The target is a cupin domain from Legionella.

Target sequence: MSYALNPKVSLKKVEKISNELKVYPIDFTKHVPFAATFFHLQPGGKTPLDFHIEKECWMVLQGSGILIYEGSFYHLVRQNIFYFDSYKKHQLVNNSQEVLIVCSWYWQEP

Starting nanobody, numbered sequentially along the chain: EVQLVESGGGVVQPGGSLRLSCVASRITVPLEIMAWYRQTPGNQRDWLATIFINGISGYADSVKGRFTVSRDNAKNTVYLQMNSLRPEDTALYYCRDLDYNYWGQGTLVTVSS

This is the structural model for those sequences.
Amino acid sequence: MSYALNPKVSLKKVEKISNELKVYPIDFTKHVPFAATFFHLQPGGKTPLDFHIEKECWMVLQGSGILIYEGSFYHLVRQNIFYFDSYKKHQLVNNSQEVLIVCSWYWQEP
Amino acid sequence: EVQLVESGGGVVQPGGSLRLSCVASRITVPLEIMAWYRQTPGNQRDWLATIFINGISGYADSVKGRFTVSRDNAKNTVYLQMNSLRPEDTALYYCRDLDYNYWGQGTLVTVSS
């Protein structure tokens, strides 16, 4: 009864990608047309250089860093939102003292 | 394969200065992102500073204002200028290539009277 009406979702088990990068997948418990994660990037760390079929958005929750997108550098700060089209190269570097926390969601279009 | 060699470490008194160098070889273009770390025995490597090919940089709070990272892209070299050194800065100092994630062998800095 209560869980069928409860809109709160939870995190899945953390995935340690590297000493500097942890990913927390979001468990929607229902079918939604996208997947989402929080990821935590330690000071001095980097995400892998990535590109994939899924379209992806990032929302910055905490900290700051440098986004490298298709070879260009962008400052990334709290509340910024970024959209990456399919197969566009993206990588994040935390060049600051604060842990960088990003909510990421991604999907494929039919 | 990228090779990184640090130099410039040594023994210095508290309040002194040192300049570390990190030379990258076996590359055809300058590395985009370089960083400095340090390590004391029994601990993980601590991030100190990052510098991008365009000169954008960033620092850990423990060294901000005392350490300056810079680079000479024509020489494929990154520098760490360390001023106002303290005994707690004693460590093995490493440079790191974030493009391919290579590390140098380290250079020892000892701050003691």
């Amino acid at each position: 009864m209560s869980y069928a009406l409860n809109p709160k979702v939870s995190l899945k088990k953390v995935e340690k990608i590297s000493n500097e990068l942890k990913v927390y997948p979001i468990d929607f418990t229902k079918h939604v047309p996208f997947a989402a994660t929080f990821f935590h990037l330690q000071p001095g760390g980097k995400t892998p250089l990535d590109f994939h079929i899924e379209k992806e958005c990032w929302m910055v929750l905490q900290g700051s860093g440098i986004l490298i997108y298709e070879g260009s550098f962008y400052h990334l700060v709290r509340q910024n939102i970024f959209y990456f089209d399919s197969y566009k190269k993206h990588q994040l570097v935390n060049n600051s003292q604060e842990v960088l926390i990003v909510c990421s969601w991604y999907w494929q279009e039919p | 394969e990228v090779q990184l060699v640090e130099s410039g470490g040594g023994v210095v008194q508290p309040g002194g200065s040192l300049r570390l160098s990190c030379v990258a070889s076996r590359i055809t273009v300058p590395l985009e992102i370089m960083a400095w770390y340090r390590q004391t025995p029994g601990n993980q490597r601590d991030w100190l500073a990052t510098i991008f090919i365009n000169g954008i940089s960033g620092y850990a709070d423990s060294v901000k204002g005392r350490f300056t990272v810079s680079r000479d892209n024509a020489k494929n070299t990154v520098y760490l200028q360390m001023n106002s050194l303290r005994p707690e800065d004693t460590a093995l100092y490493y440079c790191r290539d974030l493009d391919y994630n290579y590390w140098g062998q380290g250079t020892l800095v000892t701050v003691s009277s």

All structures here are computed, so every effect on binding is a prediction and not a measurement.

## Positions 50 and 57

What happens if the nanobody's CDR2 takes Thr50 to His and Ser57 to Val? Thr50 rests against target Asn95, which Ser57 only grazes.

Prediction: The mutant scores far below the starting design, with no reliable placement on the target. Both side chains grow and may crowd the loop around Asn95, though either could be responsible.

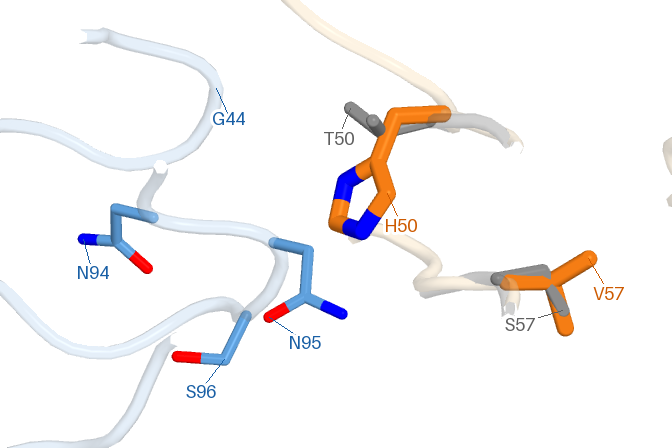
Thr50 to His and Ser57 to Val, overlaid on the earlier pose near target Asn95 and Ser96, with old side chains gray, new ones orange and target residues blue. Here and below, any dashes link polar atoms that lie close in one sampled model; a bond that most other predictions lack is treated as absent in the text.

## Position 98

How does Leu98 to Phe fare in CDR3? The leucine lies against target Lys46.

Prediction: It scores below the starting design, which remains the running best. The binding pose becomes uncertain, perhaps because a rigid ring fits less easily beside the lysine.

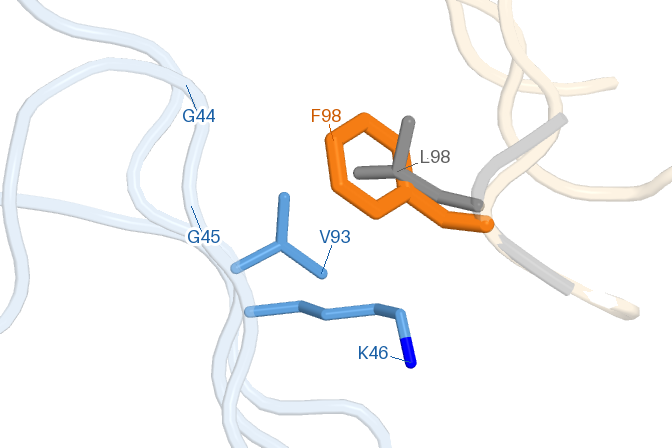
Leu98 to Phe, overlaid on the earlier pose near target Lys46 and Val93.

## Positions 53 and 56

What about Ile53 to Pro with Ile56 to Met, both in CDR2? Ile53 brushes target Phe73, and Ile56 sits against target Ile66.

Prediction: This mutant scores above the running best, and both substitutions carry forward. Pro53 settles against Phe73, Met56 reaches both Ile66 and Phe73, and binder Ser57 gains a backbone hydrogen bond to target Asn95. Proline may stiffen the loop while methionine covers more hydrophobic surface, but their contributions cannot be separated.

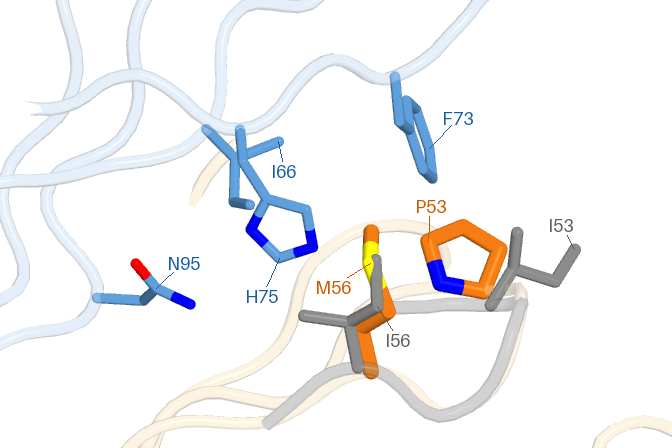
Ile53 to Pro and Ile56 to Met, with target Ile66 and Phe73.

## Positions 54 and 98

What follows from Asn54 to Gly in CDR2 and Leu98 to Ala in CDR3? Asn54 leans on target Phe73, while Leu98 meets target Lys46 through packing and a backbone hydrogen bond.

Prediction: The pair falls far below the running best and has no dependable pose. Trimming both side chains probably removes support at separate parts of the interface.

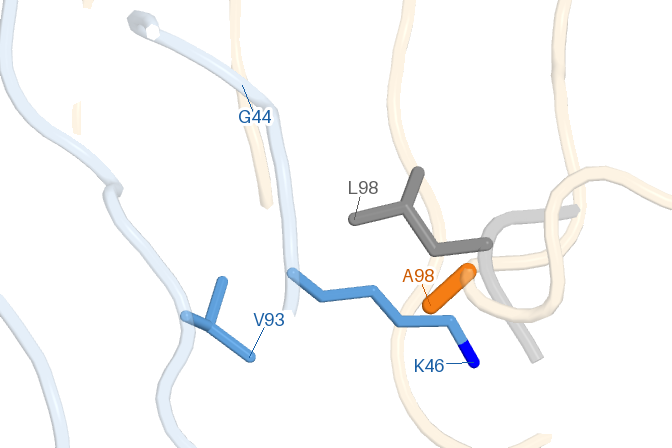
Leu98 to Ala, with target Lys46 and Val93.

## Position 52

What does the added hydroxyl of Phe52 to Tyr do? This CDR2 ring nestles among target Ile66, Phe73, Val93 and Asn95.

Prediction: The mutant scores far below the running best, and its placement is uncertain. The largely hydrophobic site may offer a hydroxyl neither room nor a suitable hydrogen-bond partner.

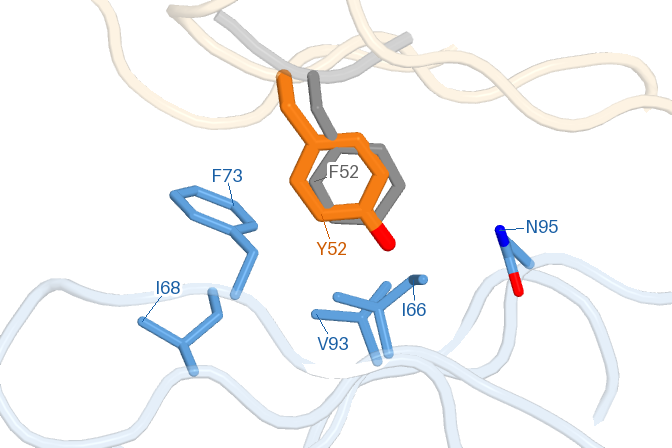
Phe52 to Tyr among target Ile66, Phe73, Val93 and Asn95.

## Positions 33 and 52

How do Ile33 to Glu in CDR1 and Phe52 to Leu combine? Ile33 lightly touches target Ile68 and Val93, both near the site that Phe52 fills.

Prediction: Together they score far below the running best. Glu33 contacts Ile68 and forms a salt bridge with target Lys46, as do binder Glu32 and Asp99, and binder Met56 reaches target His75. However, Leu52 loses Val93 and Asn95, and binder Leu98 loses its hydrogen bond to Lys46. The new charge pairs apparently cannot make up for what is lost.

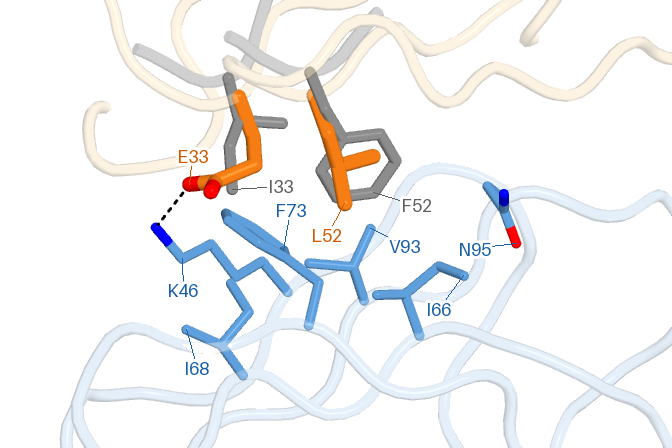
Ile33 to Glu and Phe52 to Leu, with target Lys46, Ile68, Phe73 and Val93.

## Positions 54 and 59

What comes of Asn54 to Ile with Tyr59 to Trp? Asn54 contacts target Phe73, and Tyr59, also in CDR2, skims target Asn95 and Gln97.

Prediction: The result scores below the running best. The new residues keep those contacts, but binder Ser57 loses its hydrogen bond to Asn95, and binder Leu98 no longer packs against target Lys46. Either substitution may have nudged the pose.

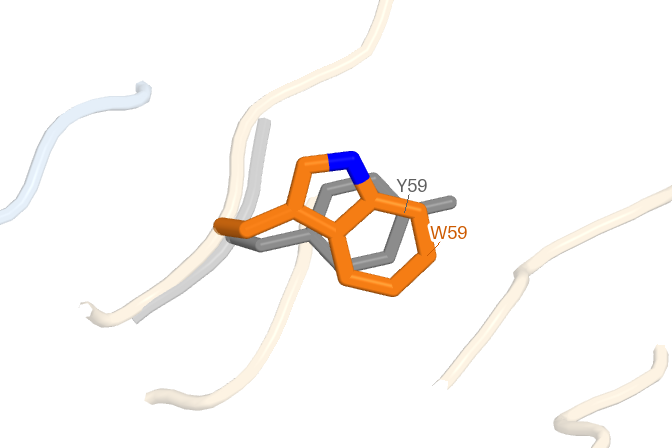
Close-up of Tyr59 to Trp.

## Position 57

Does Ser57 to Thr matter? The serine makes a backbone hydrogen bond with target Asn95.

Prediction: The mutant scores above the running best, so Thr57 is kept. It makes the same hydrogen bond, and the contacts do not explain the gain. Threonine's branched side chain might steady the extended backbone here.

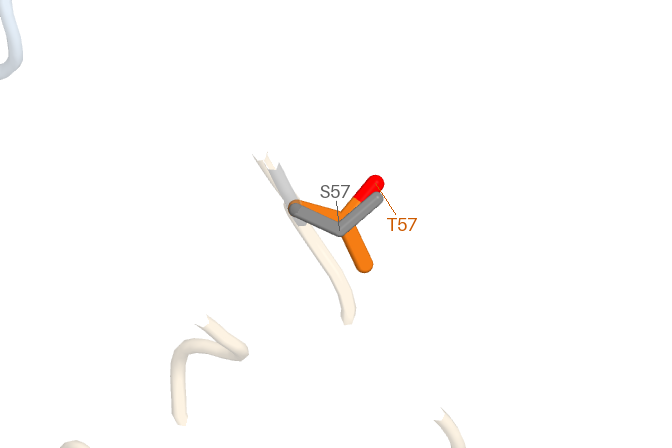
Close-up of Ser57 to Thr.

## Positions 33 and 52 again

What about Ile33 to Trp with Phe52 to Met? Ile33 grazes target Ile68 and Val93, while Phe52 sits among target Ile66, Phe73, Val93 and Asn95.

Prediction: This combination lands far below the running best, without a trustworthy pose. Tryptophan may be too bulky, or flexible methionine may be a poor stand-in for a flat ring.

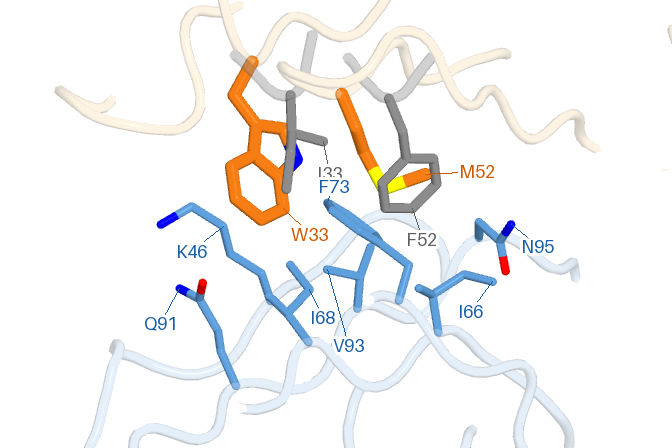
Ile33 to Trp and Phe52 to Met, with target Ile66, Ile68, Phe73 and Val93.

## Positions 30 and 58

How does the nanobody respond to Pro30 to Asn in CDR1 and Gly58 to Val in CDR2? Pro30 makes no lasting contact with the target, and Gly58 just reaches target Asn95.

Prediction: It scores far below the running best, and the docking is uncertain. Valine may intrude where glycine lets the chains approach closely, though losing proline could also loosen CDR1.

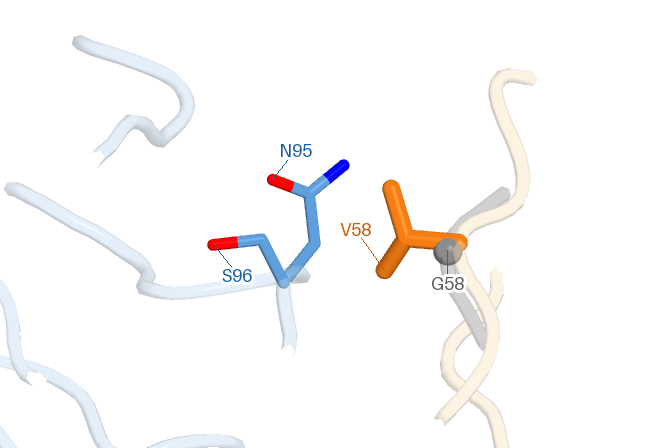
Gly58 to Val, overlaid on the earlier pose near target Asn95 and Ser96.

## A small residue at 52

What does Phe52 to Ser do by itself? The ring it replaces contacts target Ile66, Phe73, Val93 and Asn95.

Prediction: The mutant comes in far below the running best. Ser52 keeps only faint contact with Ile66 and Phe73. Binder Ile33 now presses against target Ile68, Phe73 and Val93, but apparently cannot replace the ring's hydrophobic packing.

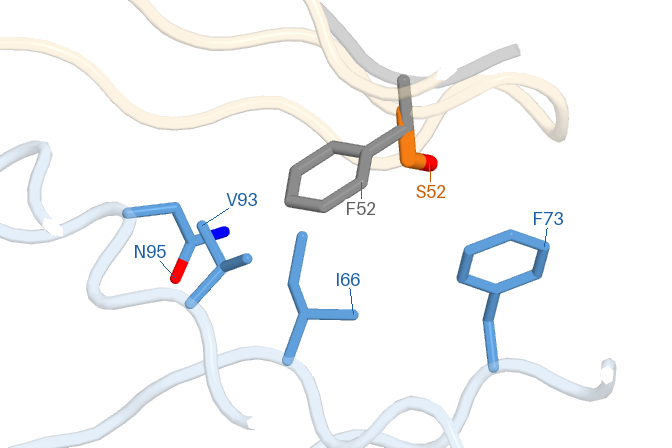
Phe52 to Ser, with target Ile66, Phe73, Val93 and Asn95.

## A charge at 54

What is the effect of Asn54 to Arg? The asparagine rests on target Phe73.

Prediction: Arginine scores far below the running best. It finds no consistent partner on the target, so the Phe73 contact is gone. Asparagine often suits tight turns, and the swap may also disturb the shape of CDR2.

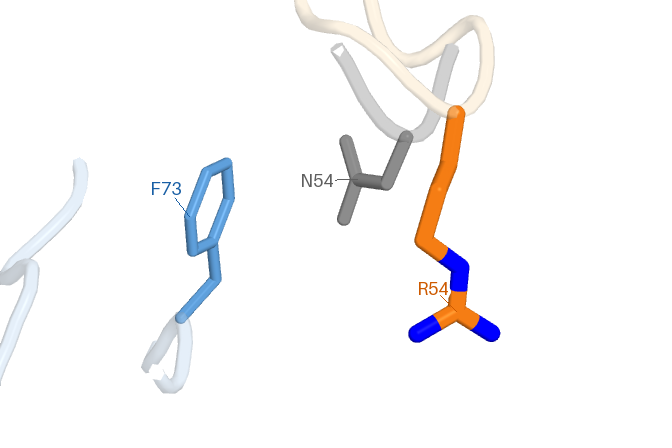
Asn54 to Arg, with target Phe73.

## A ring at 54

And Asn54 to Tyr, which puts an aromatic ring where asparagine meets target Phe73?

Prediction: This mutant scores far below the running best. Tyr54 still lies against Phe73, so the contacts do not explain the drop. A role for asparagine in shaping the turn would fit all the replacements tried here.

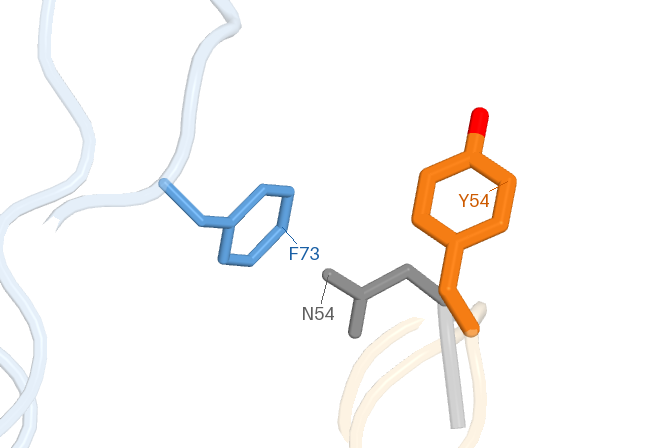
Asn54 to Tyr, with target Phe73.

## Positions 56 and 101

What happens with Met56 to Lys and, in CDR3, Asn101 to Gly? Met56 covers target Ile66 and Phe73, while Asn101 has no regular contact with the target.

Prediction: The pair scores far below the running best and yields no convincing pose. A charge on that hydrophobic patch is a plausible cause, although glycine could also make CDR3 too flexible.

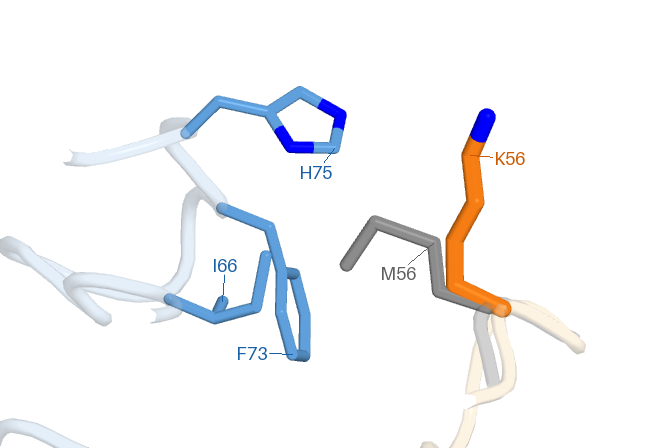
Met56 to Lys, overlaid on the earlier pose near target Ile66, Phe73 and His75.

## Positions 54 and 58

How does Asn54 to Ser fare alongside Gly58 to Val? Asn54 contacts target Phe73, and Gly58 brushes target Asn95.

Prediction: The mutant ends up far below the running best, with its position on the target unresolved. Both mutants carrying Val58 behave this way, which suggests crowding. Neither isolates it, though, and position 54 is sensitive on its own.

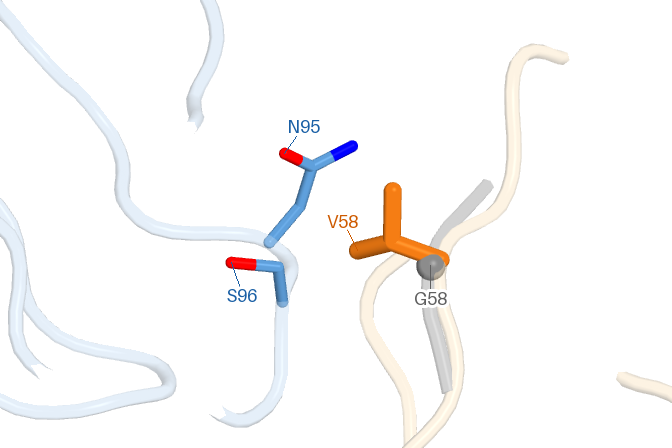
Gly58 to Val, overlaid on the earlier pose beside target Asn95 and Ser96.

## Positions 33 and 99

What about Ile33 to Val with Asp99 to Gly in CDR3? Ile33 makes light contact with target Ile68 and Val93, as Asp99 does with target Lys46.

Prediction: This mutant scores below the running best. Val33 keeps its light contacts and binder Thr50 comes to rest on target Asn95, but Gly99 loses touch with Lys46. A looser CDR3 or reduced hydrophobic bulk at 33 could account for the drop.

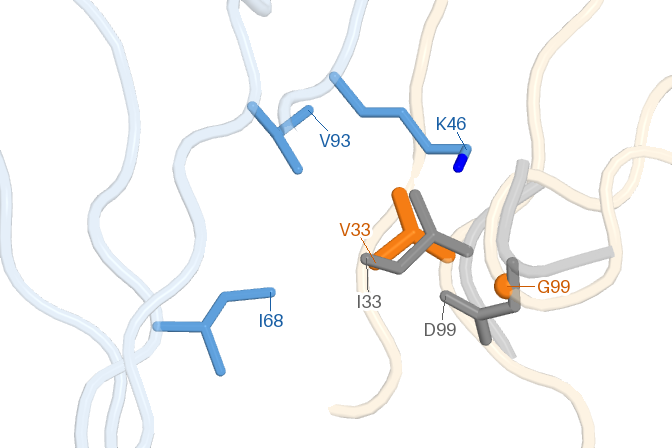
Ile33 to Val and Asp99 to Gly, with target Lys46, Ile68 and Val93.

## Positions 59 and 99

Do Tyr59 to Phe and Asp99 to Asn make a difference? Tyr59 skims target Asn95, and Asp99 skims target Lys46.

Prediction: The mutant scores about level with the running best, and neither substitution is kept. Both light contacts persist, suggesting that the hydroxyl at 59 and the charge at 99 matter little.

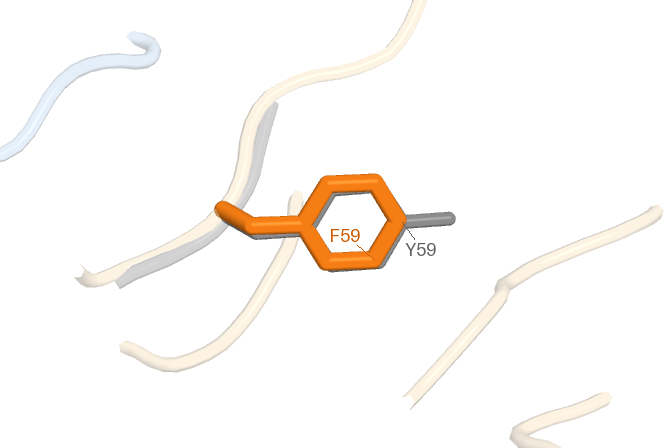
Close-up of Tyr59 to Phe.

## Positions 56 and 101 again

What follows from Met56 to Trp with Asn101 to Asp? Met56 lies across target Ile66 and Phe73, and Asn101 has no stable partner on the target.

Prediction: The pair scores above the running best, and both substitutions carry forward. Trp56 keeps those contacts and extends to target Tyr74 and His75, while Asp101 packs against target Lys46. Binder Ile33 also closes in on target Ile68, and binder Leu98 on target Val93. The broad ring probably suits this aromatic strand, and an acid may suit the lysine, though no salt bridge appears. Neither substitution can take sole credit.

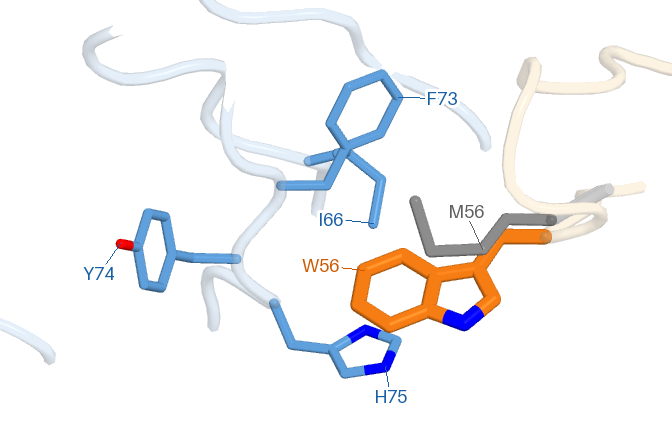
Met56 to Trp, with target Ile66, Phe73, Tyr74 and His75.

## Positions 52 and 101

How do Phe52 to Glu and Asp101 to Thr fare? Phe52 sits among target Ile66, Phe73, Val93 and Asn95, and Asp101 rests against target Lys46.

Prediction: They score far below the running best, with no reliable pose. Burying a charge in Phe52's hydrophobic site is the likelier cause, though Thr101 may contribute.

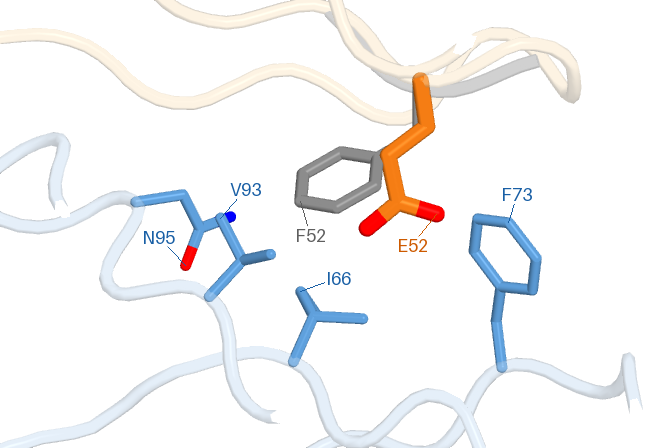
Phe52 to Glu, overlaid on the earlier pose among target Ile66, Phe73, Val93 and Asn95.

## The resulting design

The best design carries Ile53 to Pro, Ile56 to Trp (by way of Met), Ser57 to Thr and Asn101 to Asp. It scores far above the starting nanobody, and its interface is predicted with confidence.

Final sequence: EVQLVESGGGVVQPGGSLRLSCVASRITVPLEIMAWYRQTPGNQRDWLATIFPNGWTGYADSVKGRFTVSRDNAKNTVYLQMNSLRPEDTALYYCRDLDYDYWGQGTLVTVSS

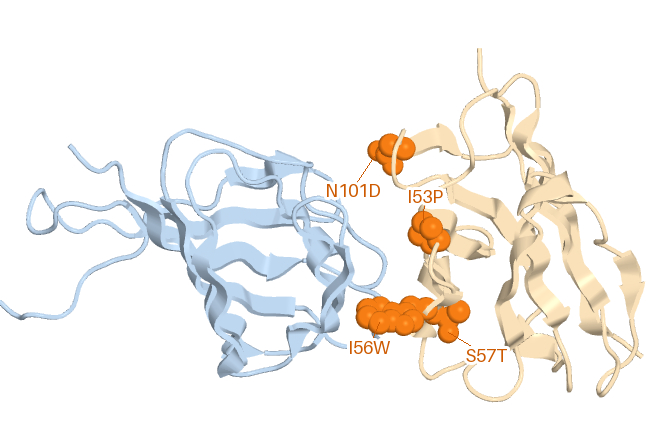
The whole final complex, with the target pale blue, the binder pale orange and side chains that differ from the start as orange spheres.

## What this target wants

The predictions favor hydrophobic cover for the target's strands, supplied mostly by CDR2. Binder Phe52 is central, contacting target Ile66, Phe73, Val93 and Asn95, and every mutant that replaces it scores far lower. Around it, the favored design has Pro53 against target Phe73, a broad Trp56 reaching from target Ile66 to His75, and Ile33 against target Ile68.

The target's loops take more polar contacts. Binder Thr57 and Asp61 make backbone hydrogen bonds with target Asn95 and Gln97, respectively, while binder Leu98 and Asp101 lie against target Lys46. Binder Arg96 forms a salt bridge with target Glu20, Tyr37 hydrogen-bonds to target Glu20 and Gly44, and Trp47 rests on target Pro43, Gly44, Asn95 and Ser96. Binder positions 37, 47, 61 and 96 are never varied, so their preferences are untested.

The predictions argue against replacing binder Phe52 or Asn54, or putting phenylalanine at 98. More tentatively, since the evidence comes from paired substitutions, they disfavor a charge at 33 or 56, added bulk at 50 or 58, and trading hydrophobic packing for extra salt bridges.